Design review of a minibinder against Treponema Csm2

An arginine on a helix of the target, the CRISPR system Cms protein Csm2 from Treponema, met both acidic and aromatic side chains of the starting minibinder.

Target sequence: MGDGRNGNQQYYGNRNGGGFQKNSFEDKSETPNPVKITSFYKADGKTVQEDLFDSVALNVAKSFKGKNIGVTSTQLRRIFDEVKRFEQILSLQENQWEKQLPYIKMIKSKVAYSVARAAKQKSEEKGVYKNLEAFISSGIDLIKTQEDYHIFVNLFEAAYGFYYELAPSNCR

Starting binder sequence: GLKELRQDLIDMYLDFSNQWHDAKWPLEFILETSEPGDKDDAAEAKRLRAKMRGLAAKMYTTQKKIDAVERLLQ

In silico complex, binder last:
């Protein structure tokens, strides 16, 4: 009758890591680390990194998904379309860089809104949306010139292209 | 002059357009993600639609003024 010694399950706490082990593996497999962009250029500050639109973009795209969760293609499309809208304005209208730059920087708050809405719907997906925010925010923070913006747009387009095949089927 | 006026009108048009897209941003997310019966989301969507209609009218009027100025510059 002494069930007061249910200690074999409690005693296994130092060996088992049952909940410990479960937390470690599942949490790590579902949300990758963010990719923050620290420079578009090589050390000379002039030459674009050779792998910016290749392995860097691929790693960015991988950060938007875990095993069964990911940023939806709809949400990614909306952000990319807004980024392309400014690129089109700048290509068609002269002398717009300085006037558009504050609105380009507002993309950071737009992405923050998207993160908040996504987290409200499915809290387990908050991490991949935070990774998207980390990429966008760090990239925009590097932008000082119109050329920097064009490089950022190309980087985002490359990541978007890689993500098209990487996205889990339930995020399309 | 007319060239300066044309540029001012283009700047105004782009500003209204940016504001229109800024309102569209949350509206699209509300329309896609709001749960049935969410009164706060419904009220915000109504406000955003009204704002977008007003901005679209301003864009239309500004475009007409740009067209008129461009004709005078020919």
């Amino acid at each position: 009758m002494g069930d007061g010694r249910n200690g074999n399950q409690q005693y296994y706490g130092n060996r088992n890591g049952g909940g410990f082990q479960k937390n470690s593996f599942e949490d790590k497999s579902e949300t990758p680390n963010p990719v923050k962009i620290t420079s578009f250029y090589k050390a000379d500050g002039k030459t674009v990194q050779e792998d910016l639109f290749d392995s860097v973009a691929l790693n960015v795209a991988k950060s938007f998904k875990g095993k069964n969760i990911g940023v939806t293609s709809t949400q990614l499309r909306r952000i990319f379309d807004e980024v392309k809208r400014f690129e089109q304005i700048l290509s068609l209208q002269e002398n717009q860089w300085e006037k558009q730059l504050p609105y380009i920087k507002m993309i950071k708050s737009k992405v923050a809104y998207s993160v908040a809405r996504a987290a409200k719907q499915k809290s387990e997906e908050k991490g991949v949306y935070k990774n998207l925010e980390a990429f966008i925010s760090s990239g925009i923070d590097l932008i000082k010139t119109q050329e920097d913006y064009h490089i950022f747009v190309n980087l985002f387009e490359a990541a978007y292209g890689f993500y098209y095949e990487l996205a889990p089927s339930n995020c399309r | 002059g007319l060239k300066e006026l044309r540029q001012d009108l283009i700047d105004m048009y782009l500003d209204f357009s940016n504001q229109w897209h800024d309102a569209k941003w949350p509206l699209e997310f509300i329309l896609e993600t709001s749960e049935p019966g969410d009164k706060d989301d419904a009220a915000e969507a109504k406000r955003l639609r009204a704002k977008m209609r007003g901005l679209a009218a301003k864009m239309y009027t500004t475009q007409k003024k740009i067209d008129a100025v461009e004709r005078l510059l020919q």

That arginine was target R78. The 74-residue binder laid its first helix across the site, from target Q96 past R78 to Q121, while its second helix reached target R117. All structures and binding outcomes here came from computation, and none was measured. Mutations always refer to the binder, and each variant was built on, and compared with, the best design so far.

1. With T to V at position 33, predicted binding stayed about level with the start. Valine kept threonine's contact with target Q121 but had no hydroxyl to hydrogen-bond with target R117, so that bond appeared dispensable. Threonine was retained.

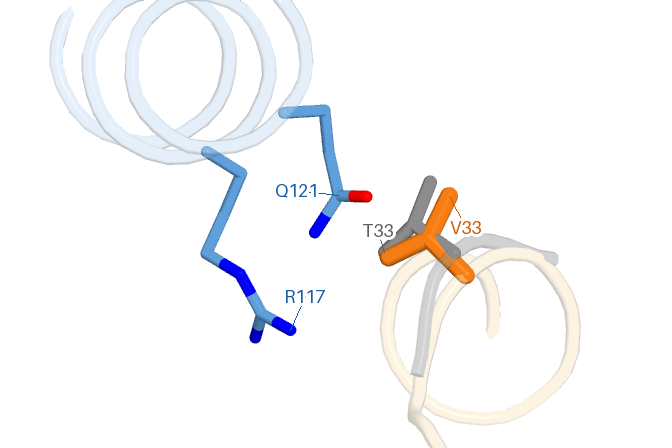
T to V at position 33 beside target R117 and Q121, with the old side chain gray, the new one orange and target residues blue. Here and below, any dashes link polar atoms that lie close in one sampled model; the discussion ignores those that don't recur across predictions.

2. The pairing of D to A at position 11 and E to D at position 28 merited a look because it hardly moved predicted binding. Alanine still touched target K99 but lost the salt bridge to it and the hydrogen bond to target Q96. The shorter D28 gave up its salt bridge to target R78. These links seemed to matter little here, and neither mutation was kept.

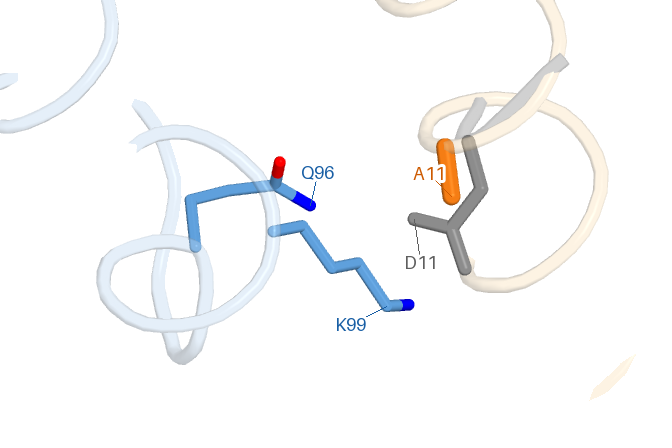
D to A at position 11, with target Q96 and K99.

3. The predicted effect of N to V at position 18 with D to P at position 22 was strongly negative. Binder N18 had hydrogen-bonded to target R85 and Q100, and binder D22 had paired with target K110. The discarded variant could not be placed reliably, so its contacts were unknown. Proline may have disrupted the helix, and valine's side chain cannot form hydrogen bonds.

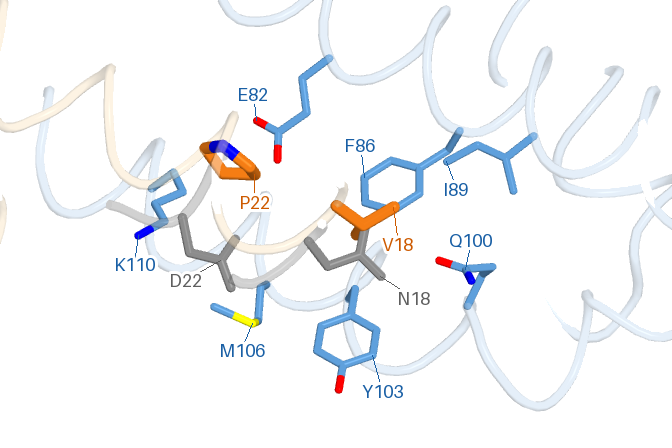
N to V at position 18 and D to P at position 22, with target residues including E82, Q100, Y103 and K110.

4. Together, I to Q at position 10, L to H at position 14, E to P at position 28 and T to I at position 33 weakened modelled binding. Binder Q10 and H14 engaged target Q93, but target R78 lost its salt bridges to binder positions 28 and 32, and I33 could not hydrogen-bond to target R117. Lost charge pairing, a proline within the helix or a more polar position 14 could each have contributed. All four were dropped.

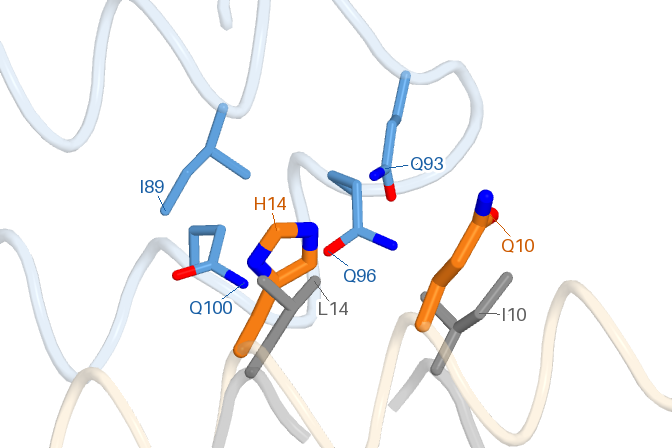
L to H at position 14 and I to Q at position 10, with target I89, Q93, Q96 and Q100.

5. When I to T at position 10 was made, the binder was expected to bind about equally well. Threonine rested against target Q93, which isoleucine had only grazed, but this loop contact brought no evident benefit. Isoleucine stayed.

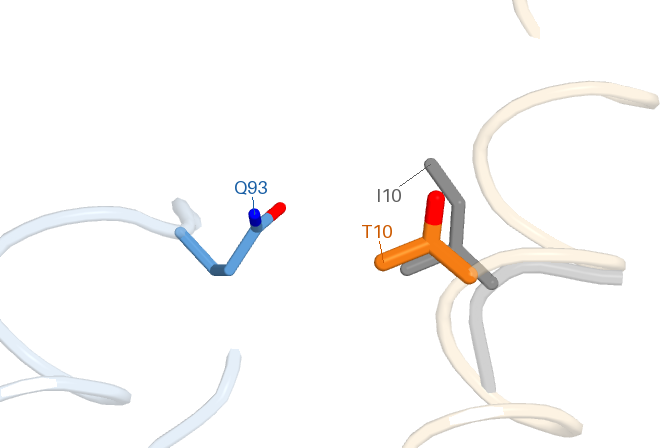
I to T at position 10, with target Q93.

6. With L to S at position 14, predicted binding deteriorated. Leucine had nestled against target I89 and Q96, whereas serine offered a hydrogen bond to target Q100. That bond apparently could not replace the nonpolar packing, and leucine was kept.

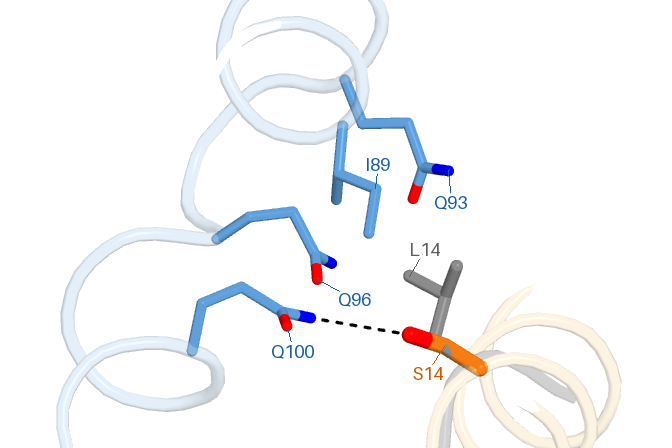
L to S at position 14, with target I89, Q93, Q96 and Q100.

7. D to E at position 22 was of interest because it left computed binding essentially unchanged. The longer acid reached target M106 while keeping both the salt bridge to target K110 and the like-charge approach to target E82. Attraction and repulsion probably balanced much as before, and aspartate remained.

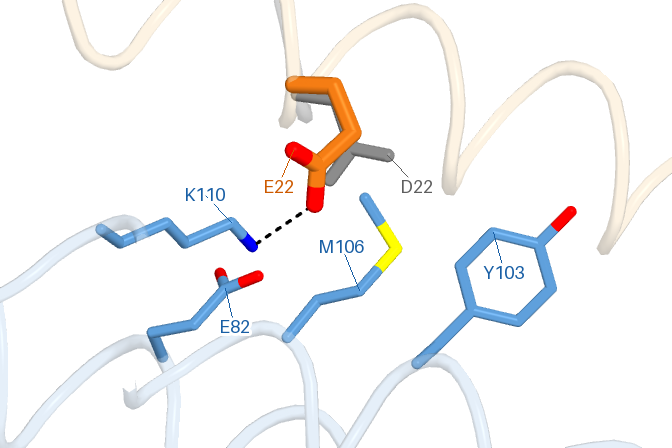
D to E at position 22, with target E82, Y103, M106 and K110.

8. The effect of D to E at both positions 15 and 41 on predicted binding was positive. Binder E15 preserved the hydrogen bond to target Y103, and binder E41 the salt bridge to target R117, so the contacts did not explain the gain. Glutamate's longer reach or greater preference for helices may have helped. This became the best design so far.

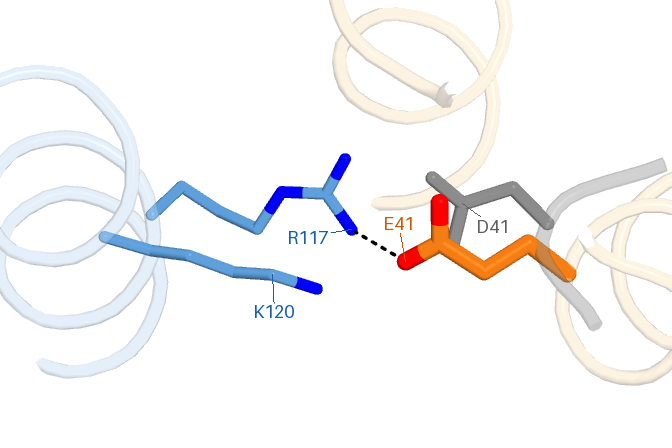
D to E at position 41, with target R117 and K120.

9. N to W at position 18 with T to R at position 33 greatly weakened predicted binding. Tryptophan spread over target F86, Y103, M106 and K110 but forfeited the hydrogen bonds to target R85 and Q100. Arginine exchanged the bond to target R117 for a hydrogen bond to target Q121 and a salt bridge to target E125. Since variant 1 had tolerated losing the R117 bond, position 18 was the likelier cause. Neither mutation was kept.

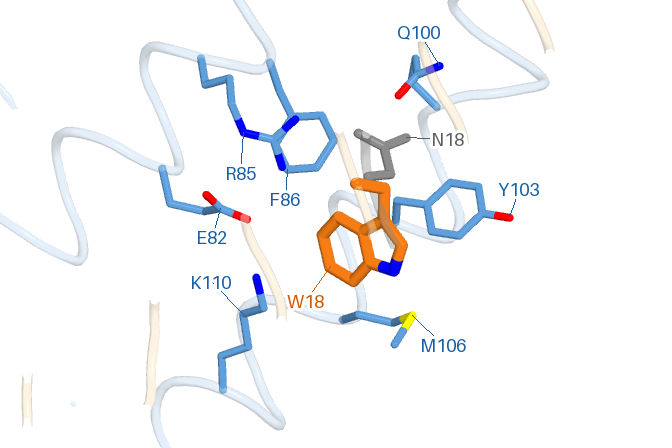
N to W at position 18, with target residues including R85, F86, Q100 and Y103.

10. When H to Q at position 21 and D to W at position 22 were made, the binder was expected to bind worse. Glutamine lay against target R85 as histidine had. Tryptophan covered target M106, S109 and K110 but lost the salt bridge to that lysine, suggesting that bulk was a poor substitute for a polar partner. Both were dropped.

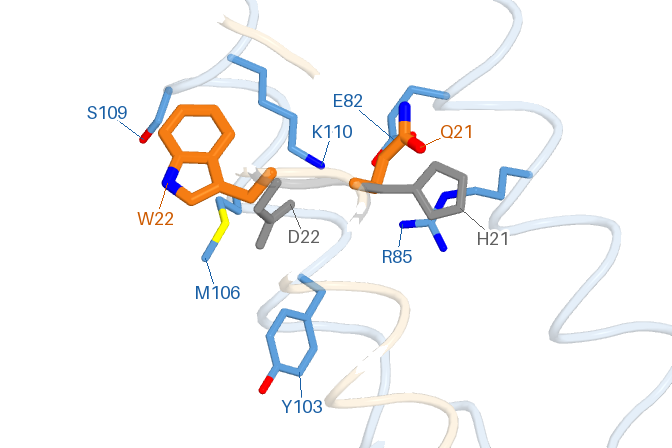
D to W at position 22 and H to Q at position 21, with target residues including R85, M106, S109 and K110.

11. With P to L at position 26, E to M at position 28, I to V at position 30 and E to D at position 32, modelled binding declined. Binder L26 still met target Y113, and V30 remained peripheral. At target R78, methionine replaced a salt bridge with simple packing, while D32 kept its charge pair. Variant 2 had tolerated losing the bridge from position 28, so the contacts gave no clear cause. The set was not kept.

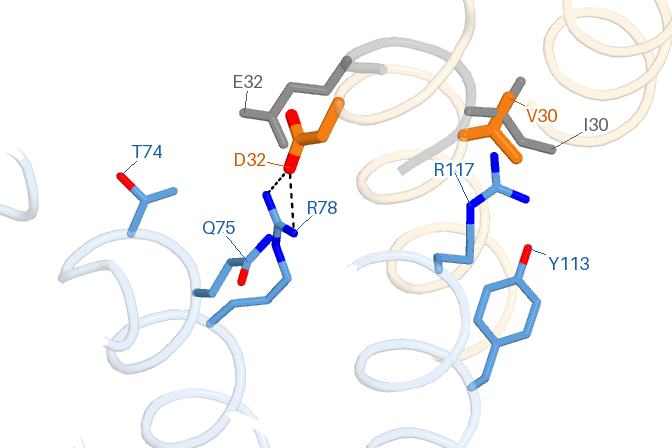
E to D at position 32 and I to V at position 30, with target residues including R78, Y113 and R117.

12. E to Y at position 32 with E to W at position 41 deserved attention because it impaired predicted binding. Tyrosine lost the salt bridge to target R78 and found no stable partner, while tryptophan leaned on target R117 without balancing its charge. These arginines seemed to prefer acids, and both glutamates stayed.

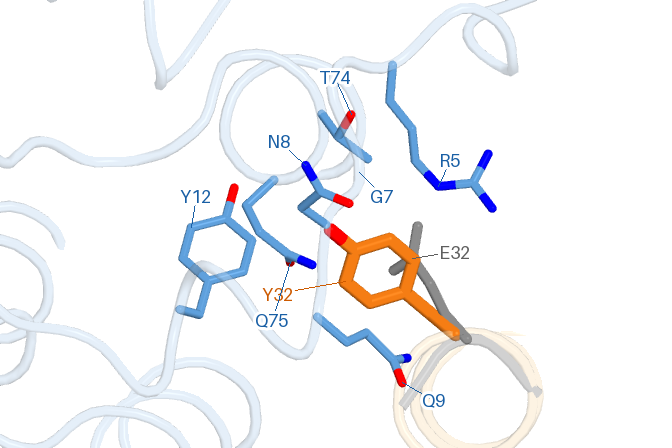
E to Y at position 32, with target residues including Y12, T74 and Q75.

13. The computed effect of F to V at position 29 on binding was favorable. Valine kept phenylalanine's contacts with target Y113 and R117 but gave up target Q75 and S114. Meanwhile, binder W25 reached target V111 and binder T33 settled against target R117, suggesting that a smaller side chain let its neighbors sit closer. This became the best design so far.

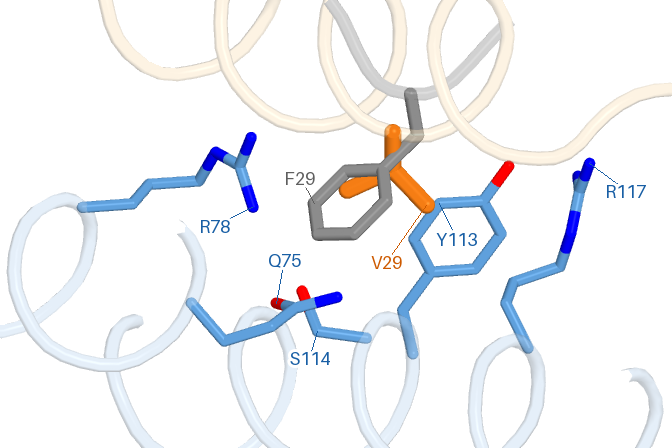
F to V at position 29, with target Q75, R78, Y113, S114 and R117.

14. In combination, D to I at position 11, E to Q at position 15, D to R at position 22 and E to D at position 41 weakened predicted binding. The first three removed polar links to target Q96, K99, Y103 and K110, while binder D41 still paired with target R117. Arginine near target K110 may also have been repelled, though no single cause was isolated. None was carried forward.

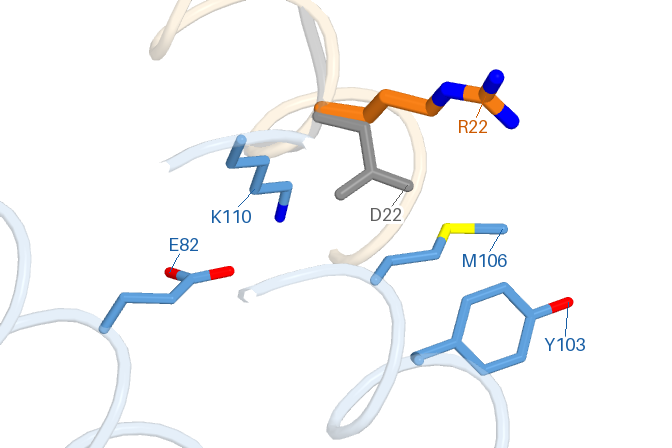
D to R at position 22, with target E82, Y103, M106 and K110.

15. Once E to Q at position 32 was made, the binder was predicted to bind less well. The salt bridge to target R78 became a hydrogen bond, and the packing of binder W25 on target V111 and binder T33 on target R117 disappeared. With size nearly unchanged, charge was the probable difference. Glutamate stayed.

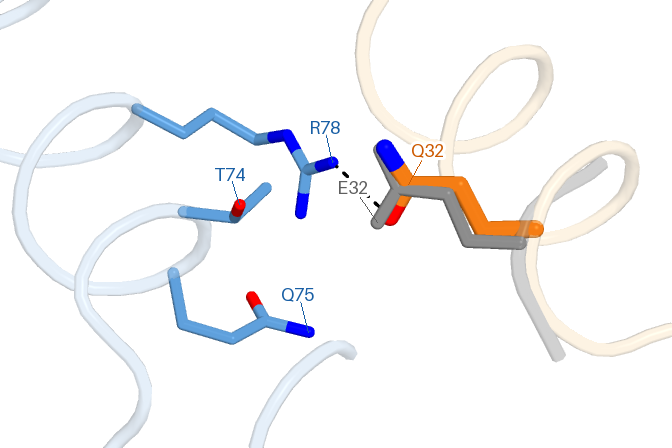
E to Q at position 32, with target T74, Q75 and R78.

16. With E to Y at position 32 alone, predicted binding deteriorated. Tyrosine abandoned the salt bridge to target R78 and only brushed target Q75, while binder W25 again lost target V111. This supported the value of an acid facing R78, and the mutation was dropped.

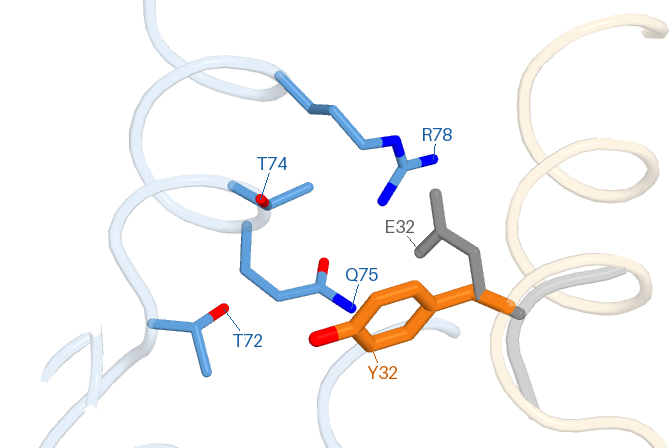
E to Y at position 32, with target T72, T74, Q75 and R78.

17. The set of S to F at position 17, D to N at position 22, V to D at position 29 and E to D at position 41 merited a look because it improved predicted binding. Phenylalanine covered target R85 and I89, where serine had scarcely made contact. Asparagine hydrogen-bonded to target K110 without placing a negative charge near target E82. Binder D29 hydrogen-bonded to target S114 and formed a salt bridge with target R78 as binder E32 lost its own, while D41 kept the pairing with target R117. No mutation could be credited alone, and all four were kept.

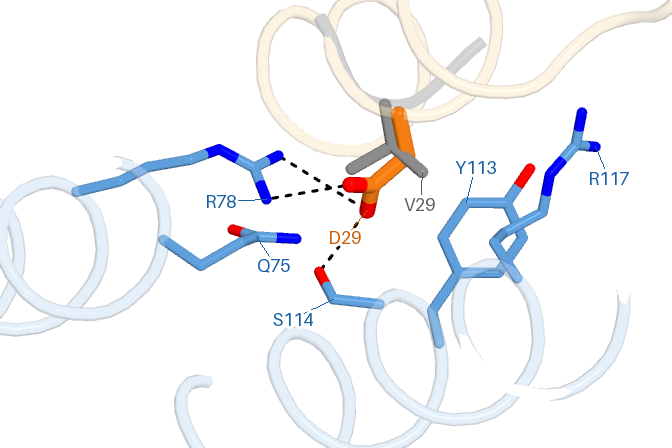
V to D at position 29, with target Q75, R78, Y113, S114 and R117.

Variant 17 was the best overall, with a confidently modelled interface and far better predicted binding than the start. It differed from the start at binder E15, F17, N22 and D29, position 41 having returned to aspartate.

Final binder sequence: GLKELRQDLIDMYLEFFNQWHNAKWPLEDILETSEPGDKDDAAEAKRLRAKMRGLAAKMYTTQKKIDAVERLLQ

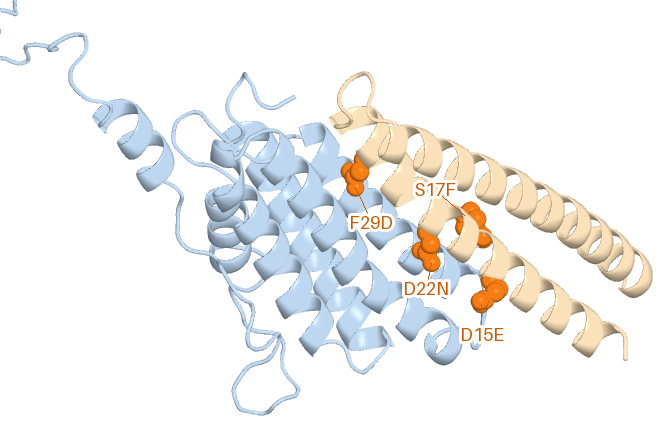
The final complex, with the target pale blue, the binder pale orange and side chains that differ from the start as orange spheres.

The predictions favored acids facing the target's arginines: E28 and either E32 or D29 pairing with target R78, and D or E at position 41 with target R117. They favored nonpolar L14 against target I89 and, on evidence from combined mutations, hydrogen-bonding N18 between target R85 and Q100. Binder position 22 suited an acid or amide partner for target K110, and position 29 a side chain smaller than phenylalanine. Binder E15 by target Y103 and F17 over target R85 and I89 belonged to improved variants but were never tested alone. Binder W25 sat centrally among target R78, I79, E82, K110 and S114, though it was never varied.

The predictions argued against serine at position 14 and against neutralizing position 32 while it paired with target R78. Less directly, they disfavored new prolines in the first helix, hydrophobic replacements for binder N18, and tryptophan or arginine at position 22.